# A minibinder for a cyclophilin-like fold protein, mutant by mutant

We start with a 91-residue minibinder that lays its single strand between two target strands, with helices resting on the surface to either side. The target is a cyclophilin-like fold protein from Actinomycetes. Every structure and outcome here is computed, and none is measured.

Here is the target: MVDVTLEEDNPTTRDLLTRLPTTLRLEEFAGREKIGYPSPGLIVEGSPGSDPEDGDLIYFTPWGNIGFYYDASGIDYSEKTIHLGSYDATPDQLAAFDDTDVTIEVVP

And here is the starting design: SARLDLIEQGEDVLLRMRAGKSPLSPEERERLHFDIMKANMADRLAGVIEFLDGDTDEQIELYREILAMIRAAENVADLKAIQYKYAEPRR

Folding the sequences together gives this model.
Amino acid sequence: MVDVTLEEDNPTTRDLLTRLPTTLRLEEFAGREKIGYPSPGLIVEGSPGSDPEDGDLIYFTPWGNIGFYYDASGIDYSEKTIHLGSYDATPDQLAAFDDTDVTIEVVP
Amino acid sequence: SARLDLIEQGEDVLLRMRAGKSPLSPEERERLHFDIMKANMADRLAGVIEFLDGDTDEQIELYREILAMIRAAENVADLKAIQYKYAEPRR
Repeated sequence: MVDVTLEEDNPTTRDLLTRLPTTLRLEEFAGREKIGYPSPGLIVEGSPGSDPEDGDLIYFTPWGNIGFYYDASGIDYSEKTIHLGSYDATPDQLAAFDDTDVTIEVVP
Repeated sequence: SARLDLIEQGEDVLLRMRAGKSPLSPEERERLHFDIMKANMADRLAGVIEFLDGDTDEQIELYREILAMIRAAENVADLKAIQYKYAEPRR
């Protein structure tokens, strides 16, 4: 189980909240992040970009994926990378989800 | 709802992520991954084109070509190979 925190008030985080609980399939990407694709893609209009950091939860608008960054070194600011919040897990803990679906839900 | 109220007040919203069992085969997972990614990419770019309609004819045609590439993709690797950049409006 991984703790996730939504830290932003933007159209994208508001949309995500309306869909919870939701299921994603996670995969490794580029040695930098785990990603999953909500269906349909999240609302992005009006949400500012960001410069991702390790531990960030983001939404990448061109692919329509949520991402869990664990190595953001060398990644610069992008208007296409919307910051949603953060998560508390190591890459090894995230790797445990590669062959399963994950469910994200609000903590009661 | 109460969760939207928290965000509006500047409060963090706590979530949890749990592993669930999936009955999908590797092939079914790849097909679902492809279908969702393709739809998300196409819907996003179609929305960008609609927003830019009437601004720059050359840029809109380029984005329409990229959208056609997305729609013609047959697998995730095809989708990942596609690159595009939104042009800023000319001013």

Follow the binder's strand from Val13 to Arg18. Its backbone pairs with both ends of the target chain, while its Leu15 and Met17 reach into hydrophobic surroundings. The binder's first helix covers target Arg14 and Leu17, and its second crosses target Tyr37 and Trp63. We compare each mutant with the best design so far, which we call the template.

## p.Arg18Pro

For p.Arg18Pro, the direction of predicted binding is steeply downward. Binder Arg18 makes a backbone hydrogen bond with target Thr103 and a salt bridge with target Glu105. The mutant has no reliable pose, so we can only infer the cause: proline lacks both the charge and the backbone NH used in strand pairing.

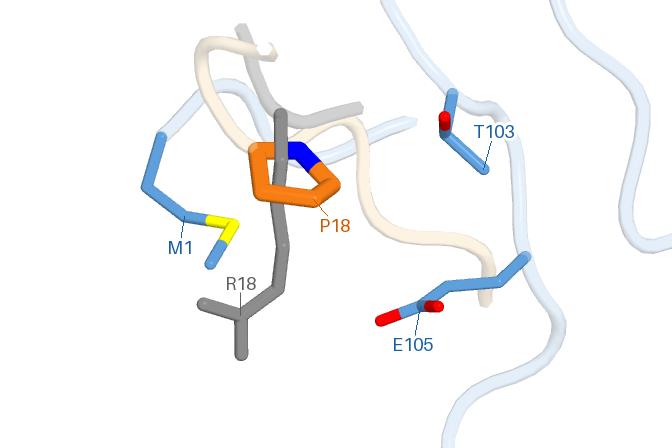
Here is p.Arg18Pro, with the old side chain gray, the new one orange, and target Met1, Thr103 and Glu105 blue. Here and below, any dashes link polar atoms that lie close in one sampled model; the discussion ignores those that don't recur across predictions.

## p.Met17Val

Under p.Met17Val, predicted affinity hardly moves. Valine keeps the backbone bond to target Val2 and still touches target Phe68, Val102 and Ile104, though it no longer reaches Leu26 or Phe97. That smaller footprint apparently suffices. A tie leaves the template unchanged, so methionine stays.

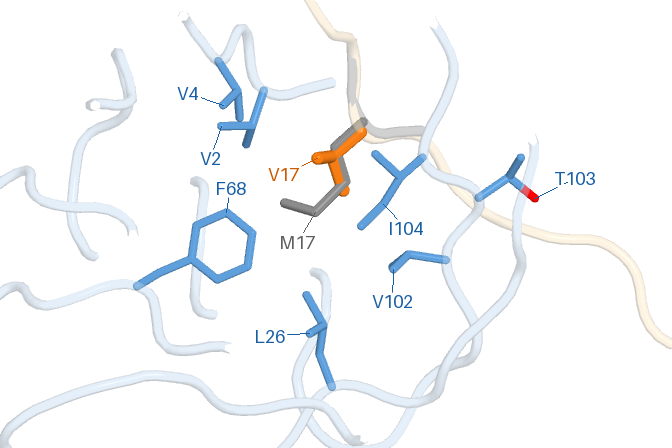
We see p.Met17Val among target Val2, Leu26, Phe68, Val102 and Ile104.

## p.Arg18Thr, p.Arg29His and p.Lys80Val

Computed against the template, p.Arg18Thr with p.Arg29His and p.Lys80Val is strongly negative for binding. No dependable pose emerges. The mutations remove a like-charge encounter between binder Arg29 and target Arg25, but also the salt bridges from binder Arg18 and Lys80 to target Glu105 and Glu27, respectively. Losing Arg18 is a suspect again, though we cannot separate its effect from the others.

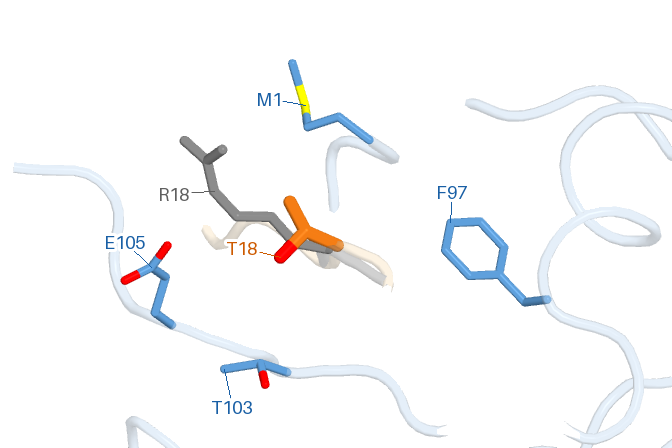
This is p.Arg18Thr beside target Met1, Phe97, Thr103 and Glu105.

## p.Arg44Gly

With p.Arg44Gly, predicted binding heads sharply upward, and we have a new template. Binder Arg44, in the second helix, lies against target Val44 and forms a salt bridge with target Glu45. Glycine gives that up and only grazes target Thr61 and Pro62.

Elsewhere, binder Arg29 gains a salt bridge to target Asp101, and binder His33 and Asn40 meet target Arg25 and Tyr37, respectively. Some contacts go, including binder Met37 against target Trp63. Perhaps removing the long side chain lets the helix settle better, which outweighs its salt bridge.

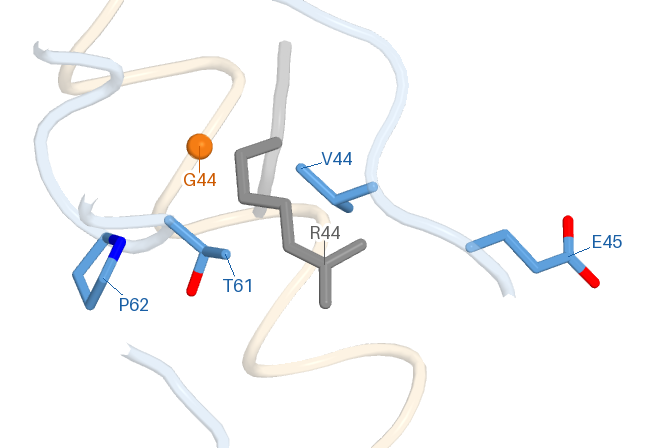
Here is p.Arg44Gly with target Val44, Glu45, Thr61 and Pro62.

## p.Arg3Met

Under p.Arg3Met, modelled affinity stays about level, and the template stands. Methionine in the first helix keeps arginine's contact with target Val106 and adds target Leu17, while binder Val13 loses its own contact with that leucine. It looks like an even trade.

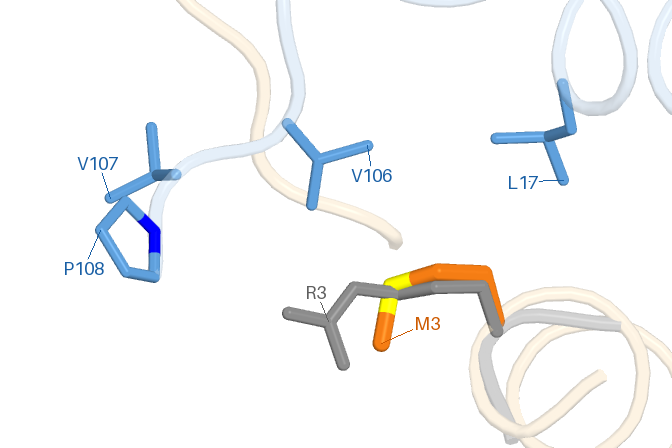
We see p.Arg3Met near target Leu17, Val106, Val107 and Pro108.

## p.His33Phe, p.Phe51Arg and p.Gln83Met

The computed outcome for p.His33Phe with p.Phe51Arg and p.Gln83Met is essentially flat, so none is kept. Binder Phe33 still lies against target Arg25 and Tyr37, but cannot make histidine's hydrogen bond to target Glu27. Binder Arg51 gives up phenylalanine's contact with target Glu45, and binder Met83 drops a hydrogen bond to target Tyr37. These changes may each be minor, or they may offset one another.

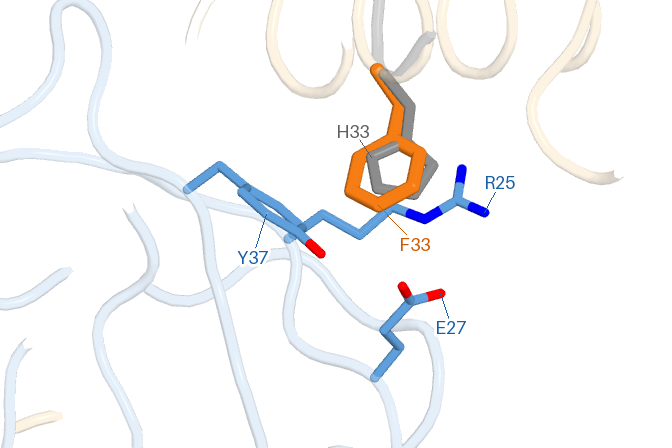
This is p.His33Phe with target Arg25, Glu27 and Tyr37.

## p.Leu15Phe

For p.Leu15Phe, predicted binding points downward, and we keep leucine. The ring retains the backbone bond to target Val4 and the contacts with target Val4, Leu6, Leu20, Ile104 and Val106, but loses Glu105. Next door, binder Arg16 swaps a salt bridge with target Glu105 for one with target Asp3. The larger, stiffer side chain plausibly crowds this pocket and disturbs the strand.

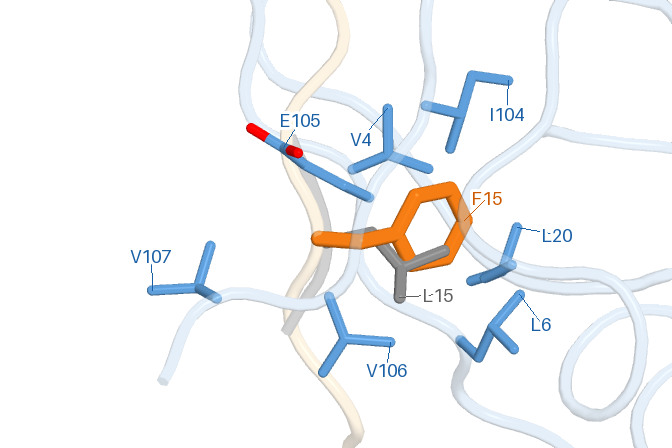
Here is p.Leu15Phe among target Val4, Leu6, Leu20, Ile104 and Val106.

## p.Gln83Met

Under p.Gln83Met alone, expected affinity barely shifts, and glutamine stays. From the fourth helix, either side chain rests against target Phe29 and Trp63. Only glutamine hydrogen-bonds to target Tyr37, so that bond seems dispensable as long as the packing remains.

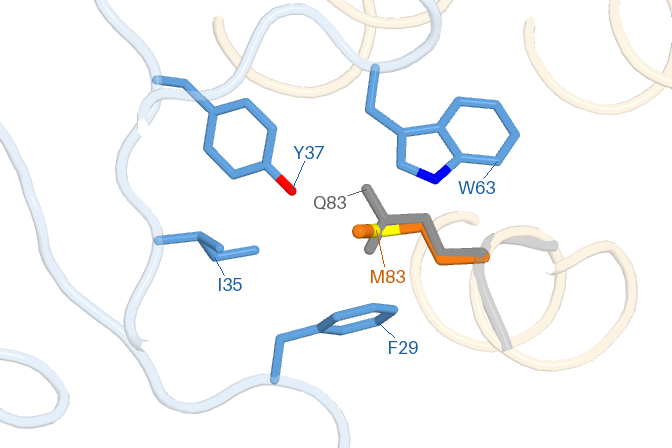
We see p.Gln83Met beside target Phe29, Ile35, Tyr37 and Trp63.

## p.Arg90Val

Computed against the template, p.Arg90Val is positive for binding, and we carry it forward. Binder Arg90, at the end of the fourth helix, only brushes target Phe60. Valine nestles against target Phe60, Pro62 and Trp63, and binder Arg91 now reaches that phenylalanine too. A compact, nonpolar side chain probably suits this cluster of rings better than a long, charged one.

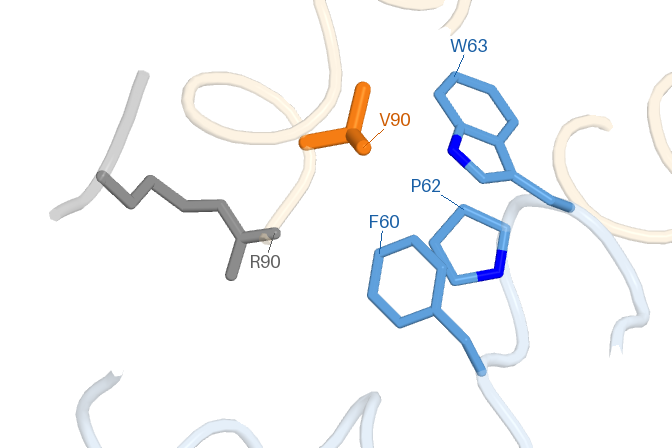
This is p.Arg90Val with target Phe60, Pro62 and Trp63, the old binder laid onto the new pose.

## p.Arg3Gly, p.Gly20Val and p.Asp55Leu

Take p.Arg3Gly, p.Gly20Val and p.Asp55Leu together, and the predicted direction for binding is upward. All three join the template. Just past the strand, binder Val20 keeps glycine's backbone bond to target Asp101 and adds packing against target Asp101, Val102 and Thr103. Binder Gly3 gives up arginine's contacts with target Val106 and Val107.

Binder Leu55 skims target Lys80, whereas aspartate had no steady partner, and binder Leu52 and Tyr63 now engage that lysine as well. The added packing may explain the gain, but no single mutation can claim it.

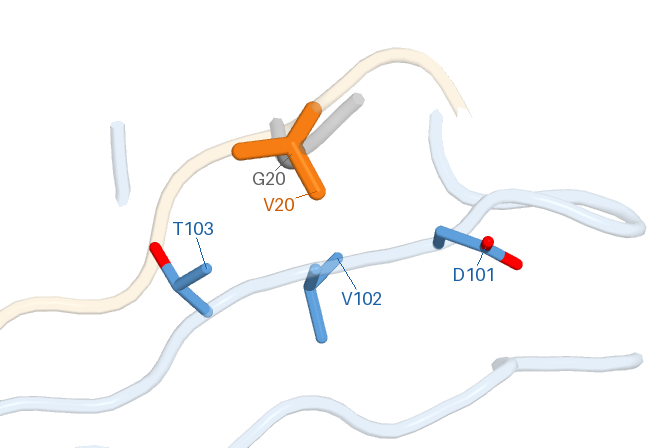
Here is p.Gly20Val with target Asp101, Val102 and Thr103.

## p.Ile7Met

Under p.Ile7Met, predicted affinity holds roughly steady, so isoleucine remains. Both side chains reach from the first helix to target Asp9 and Leu17, and methionine exchanges target Glu8 for Thr13. This site appears to accept either hydrophobic shape.

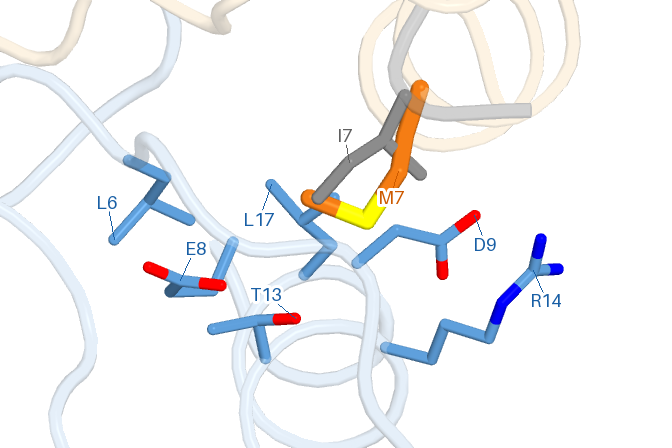
We see p.Ile7Met near target Glu8, Asp9, Thr13 and Leu17.

## p.Ser22Asp, p.Gln83Phe and p.Tyr86Trp

The computed outcome for p.Ser22Asp with p.Gln83Phe and p.Tyr86Trp is negative for binding, and the template stands. Binder Phe83 loses the hydrogen bond to target Tyr37 but extends to target Ile35 and Asn65, while binder Trp86 makes fuller contact with target Trp63.

Binder Asp22, however, puts a negative charge beside target Asp101, where serine offered a hydrogen bond. The salt bridges from binder Arg29 to target Asp101 and from binder Glu30 to target Arg25 also disappear. Repulsion is a reasonable guess, though the bulky rings could contribute.

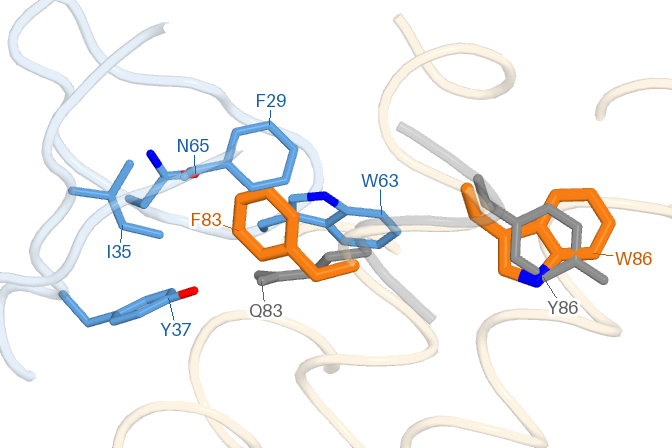
Here are p.Gln83Phe and p.Tyr86Trp with target Phe29, Ile35, Tyr37, Trp63 and Asn65.

## p.Asn40Phe, p.Leu45Trp and p.Arg91Phe

For p.Asn40Phe with p.Leu45Trp and p.Arg91Phe, predicted binding goes far downward, and we keep none. In the template, binder Asn40 hydrogen-bonds to the backbone of target Pro38 and Gly64, while the backbones of binder Leu45 and Arg91 bond to target Pro62 and Ser78, respectively. The mutant cannot be placed with confidence. Phenylalanine cannot replace asparagine's side-chain bonds, and large rings may not fit so near the target's backbone, but we cannot single out a culprit.

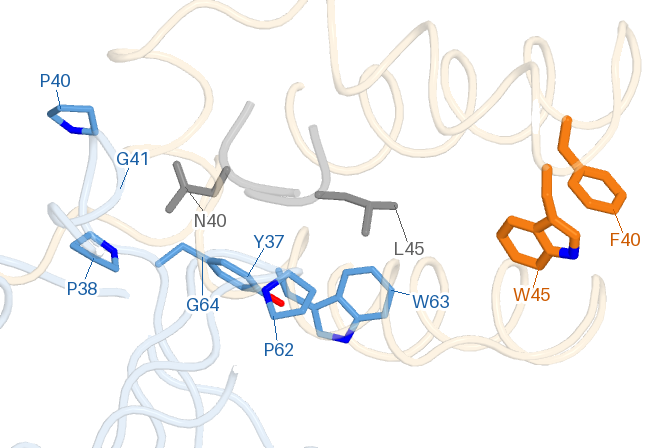
We see p.Asn40Phe and p.Leu45Trp laid onto the earlier design's pose, near target Tyr37, Pro38, Pro62, Trp63 and Gly64.

## p.Leu14Ile

Under p.Leu14Ile, modelled affinity scarcely moves, and leucine stays. Isoleucine preserves both the backbone bond and the packing with target Val107, and adds contact with target Thr5. Branching near the backbone generally suits a strand, yet it brings no evident advantage here.

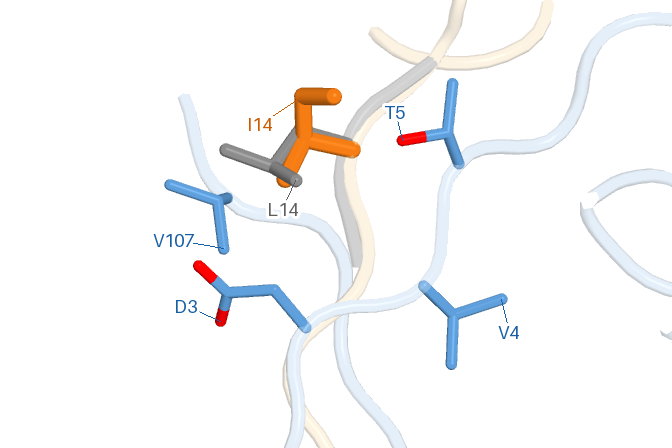
This is p.Leu14Ile beside target Asp3, Val4, Thr5 and Val107.

## p.Leu14Met

Computed against the template, p.Leu14Met comes out about flat for binding and is not kept. Methionine likewise holds on to target Val107 and picks up target Thr5. Side-chain shape seems to matter little at this strand position.

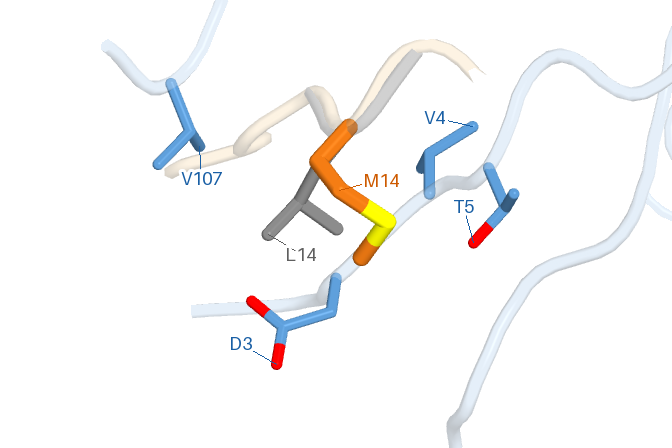
Here is p.Leu14Met with target Asp3, Val4, Thr5 and Val107.

## p.Val13Arg

For p.Val13Arg, predicted binding takes no clear direction, so valine remains. Arginine keeps the backbone bond to target Leu6 and the contact with target Leu17, and now lies against Leu6 too, presumably through its hydrocarbon stem. Binder Leu4 loses its contact with target Arg14, and binder Glu8 loses its salt bridge there. The gains and losses may balance.

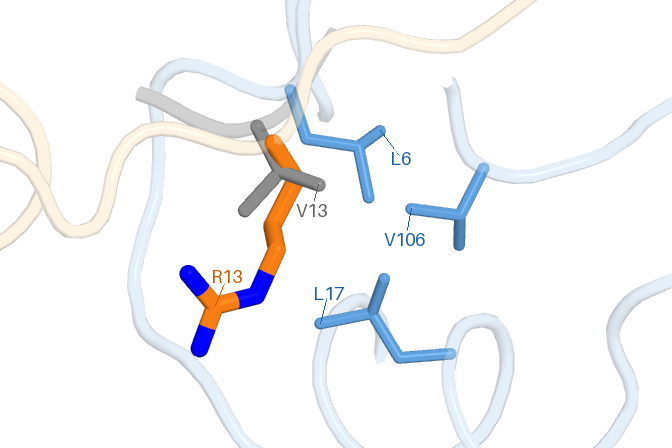
We see p.Val13Arg near target Leu6, Leu17 and Val106.

## p.Leu14Pro

Under p.Leu14Pro, predicted affinity stays about where it is, as does the template. Proline often disrupts strands, but here both the packing and the backbone bond with target Val107 survive. That bond presumably uses the binder's carbonyl, which proline, like leucine, isoleucine and methionine, can supply.

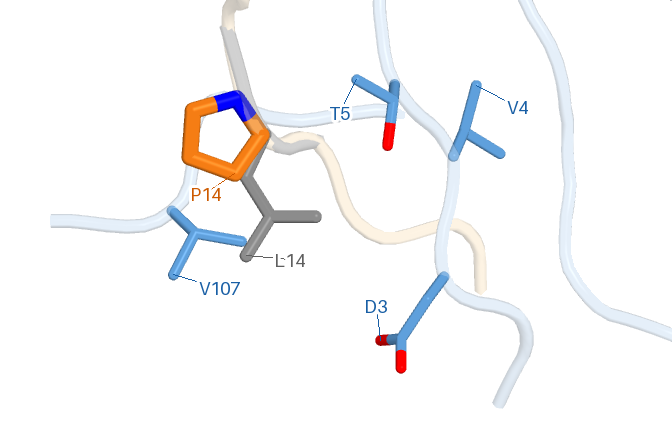
This is p.Leu14Pro beside target Asp3, Val4, Thr5 and Val107.

## The overall best design

Our best design carries p.Arg3Gly, p.Gly20Val, p.Arg44Gly, p.Asp55Leu and p.Arg90Val. Its predicted binding is far better than that of the starting design, and its interface is modelled with confidence.

Here is its sequence: SAGLDLIEQGEDVLLRMRAVKSPLSPEERERLHFDIMKANMADGLAGVIEFLDGLTDEQIELYREILAMIRAAENVADLKAIQYKYAEPVR

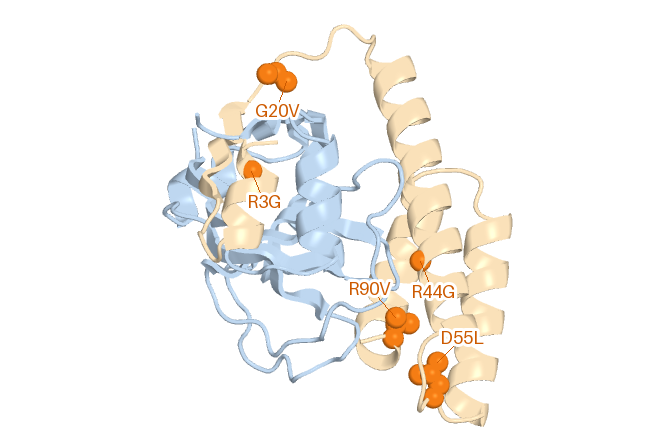
The whole complex shows the target in pale blue and the binder in pale orange, with side chains that differ from the start as orange spheres.

## What does this target want?

The predictions favor a binder strand paired with both ends of the target chain. Along that strand, they prefer leucine to phenylalanine at 15, accept methionine or valine at 17, and support keeping arginine at 18, opposite target Glu105. Binder positions 13 and 14 are more forgiving.

In the binder's helices, they favor glycine over arginine at 44, and a compact hydrophobic residue at 90, facing target Phe60, Pro62 and Trp63. Glutamine and methionine serve about equally at binder position 83. Valine at binder position 20 and small, neutral hydrogen-bonding side chains at 22 and 40 also look favorable, although that evidence comes from combined mutations.

What should we avoid? The predictions argue against proline at binder position 18 and, less certainly, against an acidic residue beside target Asp101 or large rings at binder positions 40 and 45, where the helix runs close to the target's backbone.